# Antibody Fv designs against a Clostridiaceae prohead protease

Target, prohead protease (possibly a single domain): MIMREKLKKDLFDKRITDIVANRIYLIHVPEGEECGDIYIEYMFYNKSKTDYSSNRALYRKHYIQIDIFSIGDFTDLENALEEVLQEKGYCDIESVDGFEEKTKLYTLKYRCTYKERLNA

Starting Fv: VH: QVQLKQSGPGLVQPSQSLSITCTVSGFSLTKYAVHWVRQSPGKGLEWLGVIVIMNDTSYNTPFTSRLSINKDNSKSQVFFKMNSLQSNDTAIYYCARGSGYGESGLGYWGQGTLVTVSA VL: DILLTQSPVILSVSPGERVSFSCRASQSVFDFLHWYQQRTNGSPRLLIKYASQLVDGIPSRFSGSGSGTDFTLSINSVESEDIADYYCQQDFSSVWTFGAGTKLELK

Predicted starting complex, target first:
């Protein structure tokens, strides 16, 4: 799957990894792993075909969630993630702050989209 | 200009601890991670770990139980400590930084610290 | 861990010849592959970042190519100052790894 590989590659940008020590996980942190003070989880929650011409979809739109978890301040990571997502062509970038009572972690949950050209 | 200067060479007795200080200039430890790499005849270049901007660390698996990296941002110093040294820990130890903001590749290296673990 | 296999172990060439160094990864590292030169008694020197990007101050005779698992460092016309060990390194995974190196010698 090219899109999951692209997203992983884009998230491994040094602007991000200099903050999270490569703690970037698909869906969830593996059991037994130490998460550190700040880390990222990412997932795809939908995809659809769009922008039709002659009854043929020109694009596949991927729906992506990227979650920041932190013991406190995530401002530097927030800025780095938004910069990377915009530069790499992700669209519809939205976020919601939160707090996870069970783990006592602050959360910043991003949703964004990416249009993959099907005829390329 | 970016520089990383390491404390000098060391002789270490078996089972003792190694401590190296990497003093940086030309950049802030609040903006760049610092990596540690060693070079030995037996294993060549071996990445040991990193301390990131937020003080989290990540260590190469064989070293997780005996390696500790800390820093003092205000003094521009990174502290490398490794316990329980054995003869196969004889190596040149380096601190290093990435090539630039948002860029990979270790572009700046300390001069290296030769550590010899006597028999 | 991602294993980087460098070949050959030793390259012996005459000045002015073109030389190529191979690095193969046990799994894809995309373009997160960097090349270093190390002269006797020196620290490693970054030559190529992101598989193909020449670092500022490195002579243009050096070039890199490849992506995924197969990578090549090339010197278009070898000079005596290029006598050194050459290493590839990946930083895509949480544990960074280096190849074992290729030694460049002059005949």
């Amino acid at each position: 799957m090219i899109m999951r590989e692209k997203l992983k590659k884009d998230l491994f940008d040094k602007r991000i990894t200099d903050i999270v020590a490569n703690r970037i996980y698909l869906i969830h942190v593996p059991e037994g792993e130490e998460c550190g003070d700040i880390y990222i989880e990412y997932m795809f929650y939908n995809k659809s075909k769009t922008d039709y011409s002659s009854n043929r979809a020109l694009y596949r739109k991927h729906y992506i969630q990227i979650d920041i978890f932190s013991i406190g301040d995530f401002t530097d990571l927030e800025n780095a993630l938004e910069e990377v997502l915009q530069e790499k062509g992700y669209c519809d970038i939205e976020s919601v702050d939160g707090f996870e009572e069970k783990t006592k972690l602050y959360t910043l949950k991003y949703r964004c989209t990416y249009k993959e050209r099907l005829n390329a | 200009q970016v520089q990383l200067k390491q404390s000098g060479p060391g002789l270490v007795q078996p089972s003792q601890s190694l401590s190296i200080t990497c003093t940086v200039s030309g950049f802030s430890l609040t903006k760049y991670a610092v990596h540690w790499v060693r070079q030995s005849p037996g294993k060549g270049l071996e990445w040991l770990g990193v301390i990131v901007i937020m003080n989290d660390t990540s260590y190469n698996t064989p070293f997780t139980s005996r390696l500790s990296i800390n820093k003092d941002n205000s003094k521009s110093q990174v502290f490398f400590k490794m316990n329980s040294l054995q003869s196969n820990d004889t190596a040149i130890y380096y601190c290093a930084r990435g090539s630039g903001y948002g860029e990979s590749g270790l572009g700046y290296w300390g001069q290296g610290t030769l550590v010899t673990v006597s028999a | 861990d991602i294993l980087l296999t460098q070949s050959p172990v030793i390259l012996s060439v005459s000045p002015g010849e073109r030389v190529s160094f191979s690095c193969r990864a046990s799994q894809s590292v995309f373009d997160f592959l960097h090349w270093y030169q190390q002269r006797t008694n020196g620290s490693p020197r970054l030559l190529i970042k992101y598989a193909s990007q020449l670092v500022d101050g490195i002579p243009s005779r050096f070039s890199g190519s490849g992506s995924g698992t197969d990578f090549t460092l090339s010197i278009n016309s070898v000079e005596s100052e290029d006598i050194a060990d050459y290493y590839c390194q990946q930083d895509f995974s949480s544990v960074w790894t280096f190849g074992a190196g290729t030694k460049l010698e002059l005949k």

The site comprised helical residues between Glu5 and Ile19 of the target and nearby loops bearing Asn22, Arg23 and Asp37. Initially, the light chain lay against target Lys9 and Phe12, and heavy-chain CDR-H2 against Asp18 and Asp37. Numbering is sequential along each chain. All structures and effects on binding are a model's predictions, not measurements.

## 1. Light-chain p.Ser94Arg

In CDR-L3, Ser94 only grazed target Asn22. After mutation, the Fv was predicted to hold the target far more tightly than the starting design did. Arg94 packed against target Arg23 and formed salt bridges with Glu33 and Glu34, suggesting that its long, positive side chain suited this acidic loop. Despite losing some heavy-chain contacts, this became the working design.

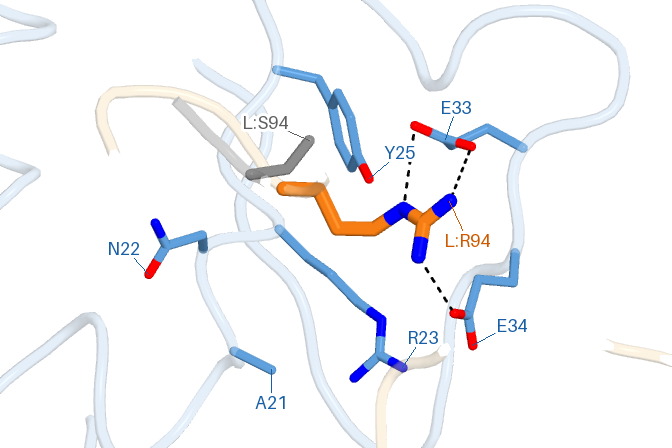
Light-chain p.Ser94Arg near Asn22, Arg23, Glu33 and Glu34, with the old side chain gray, the new one orange and target residues blue. Each close-up shows one of several predicted models, with close polar atoms joined by dashes; the text follows the consensus of the predictions, so the two can differ.

## 2. Light-chain p.Arg94Tyr

Arg94 had paired with target Glu33 and Glu34. The variant behaved in the model as a severely compromised binder and was discarded. Tyr94 contacted only target Asn22, and heavy-chain hydrogen bonds to Glu34 disappeared. An uncharged ring presumably could not secure the acidic loop.

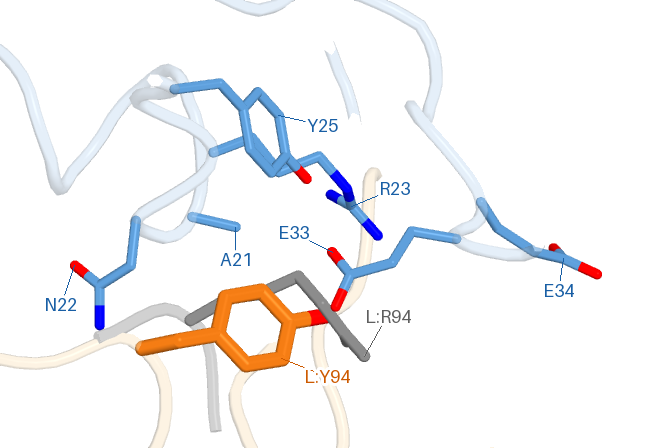
Light-chain p.Arg94Tyr with target Asn22, Glu33 and Glu34.

## 3. Heavy-chain p.Met54Arg and light-chain p.Phe30His

Met54 (CDR-H2) brushed target Asp76, while Phe30 (CDR-L1) rested on Glu5 and Lys9. Predicted binding improved, and both mutations entered the working design. Arg54 formed a salt bridge with target Asp76, hydrogen-bonded to the Asp73 backbone and packed against Ile19 and Ile38. His30 lay against target Met1 and Lys9. The added charge pairing was a plausible cause, but neither mutation was tested alone.

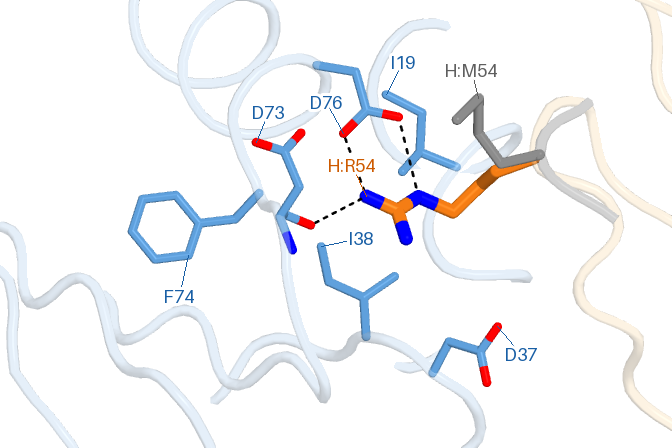
Heavy-chain p.Met54Arg with target Ile19, Ile38, Asp73 and Asp76.

## 4. Heavy-chain p.Ile53Met and p.Tyr101Trp

Ile53 (CDR-H2) shared a backbone hydrogen bond with target Asp18 and touched Ile19; Tyr101 (CDR-H3) leaned on Arg15. With both mutations applied, computed binding stayed about flat, and neither was retained. Met53 packed against target Asp18 and Ile19 without the hydrogen bond, and Trp101 still met Arg15. Similar side chains apparently filled similar roles.

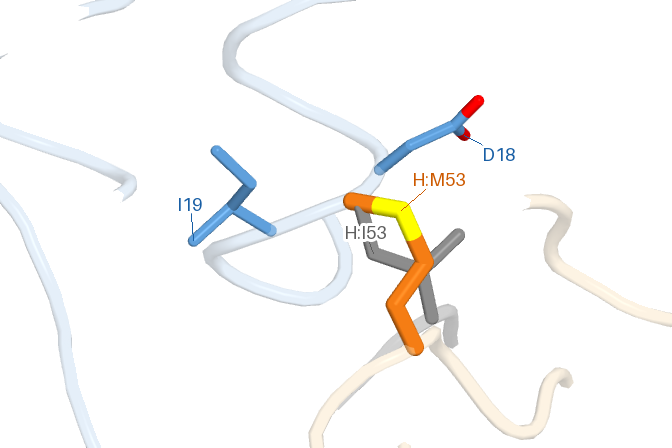
Heavy-chain p.Ile53Met with target Asp18 and Ile19.

## 5. Heavy-chain p.Ile53Val and p.Arg54Trp, light-chain p.Asp31Asn

Ile53 and Arg54 engaged target Asp18, Ile19, Ile38, Asp73 and Asp76, whereas Asp31 (CDR-L1) scarcely reached Lys9. The Fv was predicted to hold on far more loosely, so the working design stood. No reliable complex emerged. Replacing the charge facing Asp76 with a bulky ring may have hurt, but the mutations could not be separated.

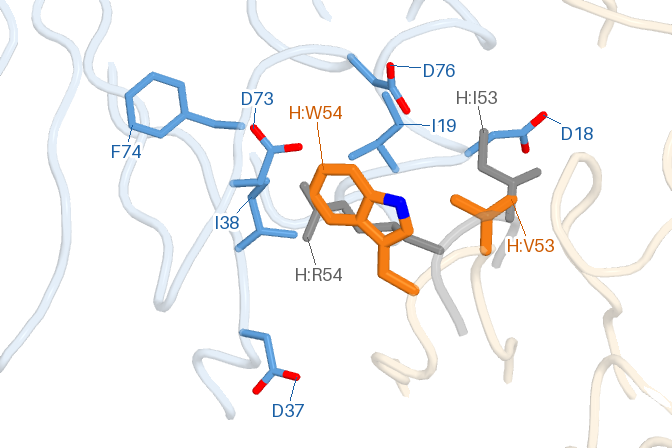
Heavy-chain p.Arg54Trp and p.Ile53Val with target Asp18, Ile19, Asp73 and Asp76.

## 6. Light-chain p.Phe92Leu

Phe92 (CDR-L3) covered target Lys8, Lys9 and Phe12. The variant was modelled as roughly equivalent to the working design and was not adopted. Leu92 kept the packing against Lys8 and Phe12, suggesting that this position did not require an aromatic ring.

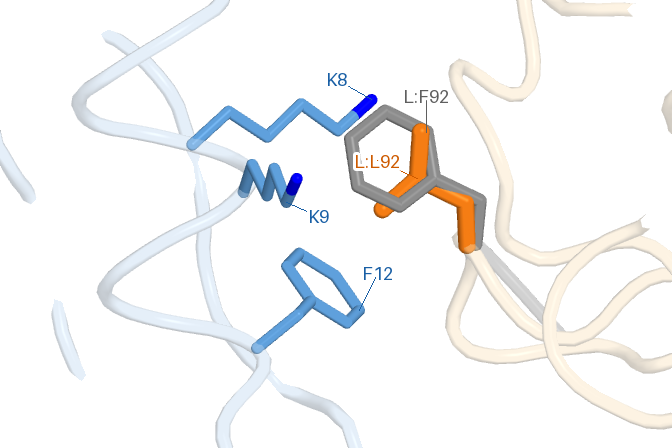
Light-chain p.Phe92Leu with target Lys8, Lys9 and Phe12.

## 7. Light-chain p.Ser93Tyr

Ser93 (CDR-L3) hydrogen-bonded through its backbone to target Asn22. Predicted binding held about level, leaving the working design unchanged. Tyr93 kept that bond, probably because it did not depend on the side chain. A new salt bridge between light-chain Asp31 and target Lys9 brought no evident benefit.

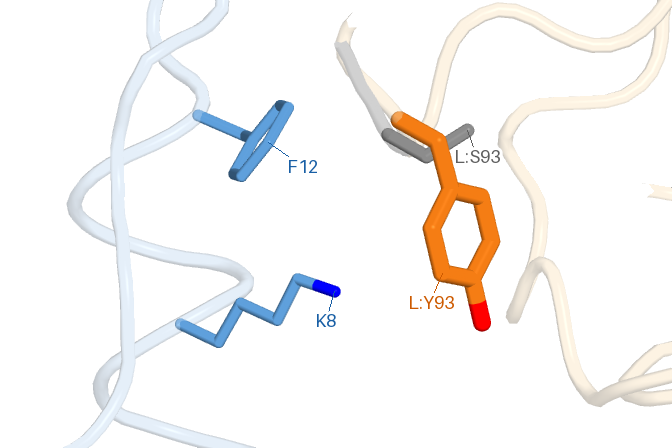
Light-chain p.Ser93Tyr with target Lys8 and Phe12.

## 8. Heavy-chain p.Arg54Lys, light-chain p.His30Tyr and p.Arg94Gln

Arg54 paired with target Asp76, His30 touched Met1 and Lys9, and Arg94 paired with Glu33 and Glu34. With these mutations applied, computed binding fell sharply, and all were dropped. Lys54 formed salt bridges with target Asp73 and Asp76 but lost the hydrophobic packing, and Tyr30 hydrogen-bonded to Glu5. Gln94 contacted only Asn22, echoing design 2, which made the missing charge there the likeliest cause.

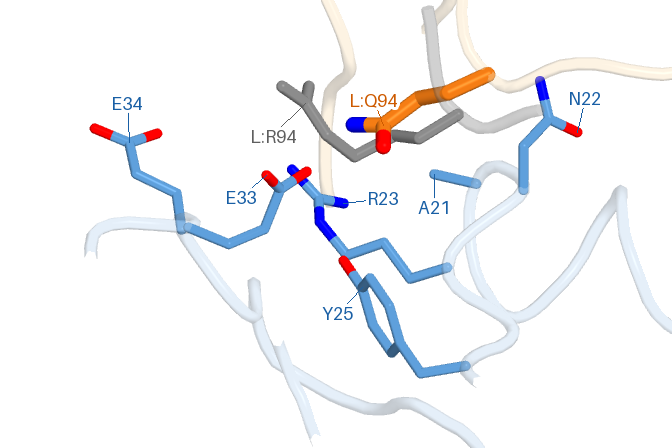
Light-chain p.Arg94Gln with target Asn22, Glu33 and Glu34.

## 9. Heavy-chain p.Ile53Leu and p.Ser104Tyr, light-chain p.Phe92Leu

Ile53 met target Asp18 and Ile19, Ser104 (CDR-H3) barely reached Lys14, and Phe92 covered Lys8, Lys9 and Phe12. The Fv was predicted to grip more tightly, and this became the working design.

Tyr104 packed against target Phe12 and Lys14 and hydrogen-bonded to Thr17 and the Phe12 backbone. Leu53 preserved the backbone bond to Asp18, and Leu92 added one to Lys8. Heavy-chain Ser58 gained contact with target Ala21, while Tyr101 loosened from Arg15. Because p.Phe92Leu alone had changed little, the ring and hydroxyl of Tyr104 offered an attractive explanation, although that mutation was not isolated.

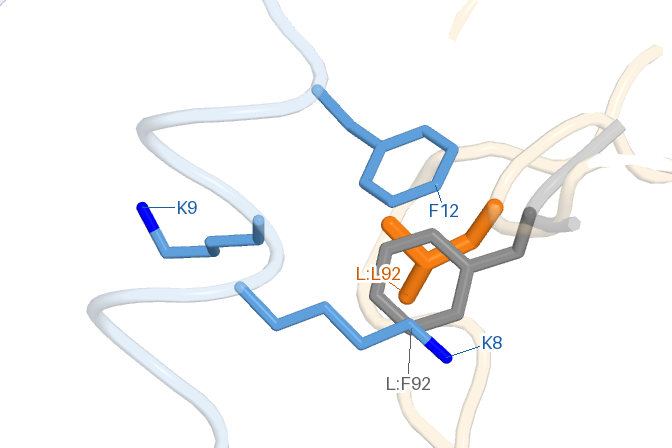
Light-chain p.Phe92Leu with target Lys8, Lys9 and Phe12.

## 10. Heavy-chain p.Tyr104Leu and light-chain p.Leu92Tyr

Tyr104 engaged target Phe12, Lys14 and Thr17, and Leu92 engaged Lys8 and Phe12. The variant behaved as a much weaker binder in the prediction and was discarded. Leu104 only skimmed Thr17, whereas Tyr92 kept the packing and hydrogen-bonded to the Lys9 backbone. Since position 92 had accommodated a ring before, losing Tyr104 seemed the more probable cause.

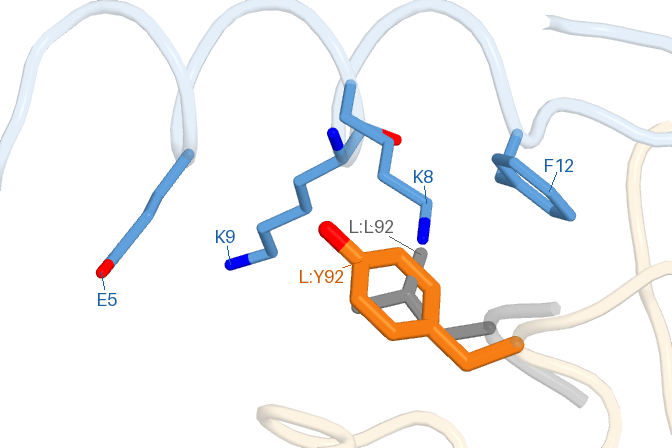
Light-chain p.Leu92Tyr with target Lys8, Lys9 and Phe12.

## 11. Heavy-chain p.Ala33Gly and p.Tyr101Gly, light-chain p.Phe32Pro

Ala33 (CDR-H1) lightly touched target Lys14 and Asp18, Tyr101 grazed Arg15, and Phe32 (CDR-L1) packed against Lys9 and Phe12. Predicted binding worsened greatly, and the mutations were not kept. The model could not place the Fv with confidence. Removing the Phe32 ring may have mattered, as may the altered backbone flexibility that glycine and proline bring.

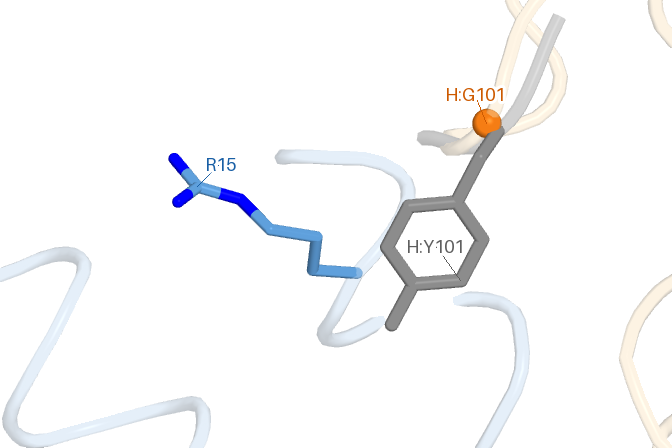
Heavy-chain p.Tyr101Gly with target Arg15, the variant overlaid on the earlier design's pose.

## 12. Heavy-chain p.Thr57Gln and light-chain p.His30Lys

Thr57 (CDR-H2) hydrogen-bonded through its backbone to target Arg23. His30 by now packed against Glu5 and Lys9 and hydrogen-bonded to the Glu5 backbone. With both replaced, computed binding dropped steeply, and the working design stood. Gln57 kept its bond, but neighboring Asp56 and Ser58 lost contacts. Lys30 hardly touched the target, perhaps repelled by Lys9. Either mutation could have been responsible.

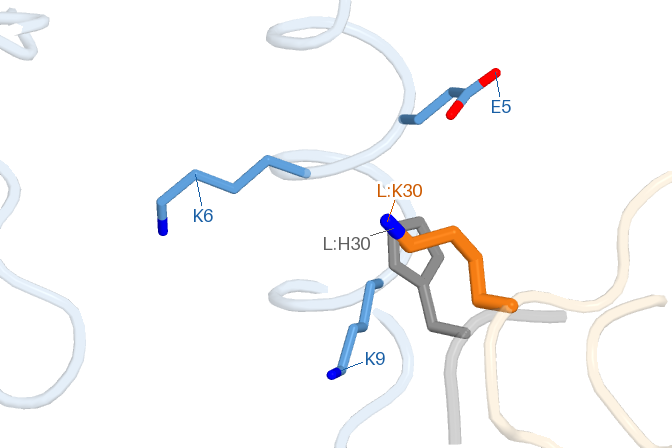
Light-chain p.His30Lys with target Glu5, Lys6 and Lys9.

## 13. Heavy-chain p.Asp56Lys and p.Tyr101Asp, light-chain p.Trp96Gln

Asp56 (CDR-H2) formed a salt bridge with target Arg23 and hydrogen-bonded to the backbone of the like-charged Asp37. Tyr101 grazed target Arg15, and Trp96 (CDR-L3) grazed Lys14 and Asn22. The Fv was predicted to hold on much more loosely, and the mutations were discarded. No trustworthy pose was obtained. Reversing the charge beside Arg23 was one possible cause; losing two aromatic side chains was another.

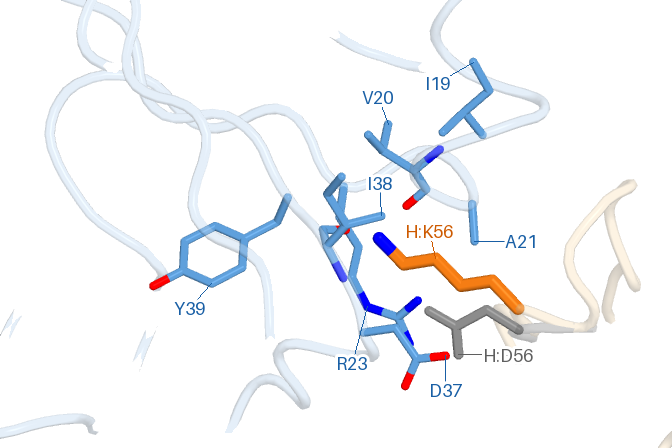
Heavy-chain p.Asp56Lys with target Arg23 and Asp37, the variant overlaid on the earlier design's pose.

## 14. Light-chain p.Phe32Tyr

Phe32 rested against target Lys9 and Phe12. The variant was modelled as about equal to the working design and was not adopted. Tyr32 preserved the packing and added a hydrogen bond to the Lys9 backbone, suggesting that the shared ring mattered more than the hydroxyl.

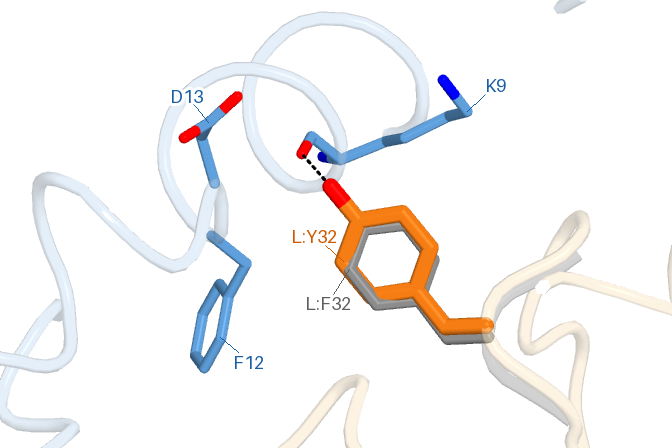
Light-chain p.Phe32Tyr with target Lys9, Phe12 and Asp13.

## Best design and target preferences

Design 9 was the best overall, with a confidently modelled interface and far stronger predicted binding than the start. It carried heavy-chain p.Ile53Leu, p.Met54Arg and p.Ser104Tyr, and light-chain p.Phe30His, p.Phe92Leu and p.Ser94Arg.

Final sequence: VH: QVQLKQSGPGLVQPSQSLSITCTVSGFSLTKYAVHWVRQSPGKGLEWLGVIVLRNDTSYNTPFTSRLSINKDNSKSQVFFKMNSLQSNDTAIYYCARGSGYGEYGLGYWGQGTLVTVSA VL: DILLTQSPVILSVSPGERVSFSCRASQSVHDFLHWYQQRTNGSPRLLIKYASQLVDGIPSRFSGSGSGTDFTLSINSVESEDIADYYCQQDLSRVWTFGAGTKLELK

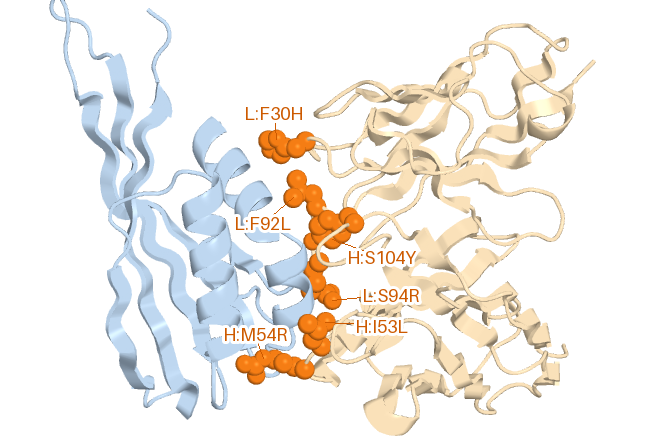
The final complex, with the target pale blue, the Fv pale orange and side chains differing from the start as orange spheres.

The predictions most clearly favored arginine at light-chain 94, facing target Glu33 and its acidic loop. On evidence from combined mutations, they also favored heavy-chain Arg54 opposite Asp76, heavy-chain Tyr104 against Phe12, Lys14 and Thr17, and light-chain His30 beside Glu5 and Lys9. Around target Phe12, light-chain 32 accepted phenylalanine or tyrosine, and light-chain 92 phenylalanine or leucine. Heavy-chain Leu53 and Thr57 contributed backbone hydrogen bonds, and Asp56 paired with target Arg23.

The predictions argued against removing the charge at light-chain 94. More tentatively, they disfavored tryptophan at heavy-chain 54, leucine at heavy-chain 104, lysine at heavy-chain 56 or light-chain 30, and glycine or proline substitutions in the contacting loops.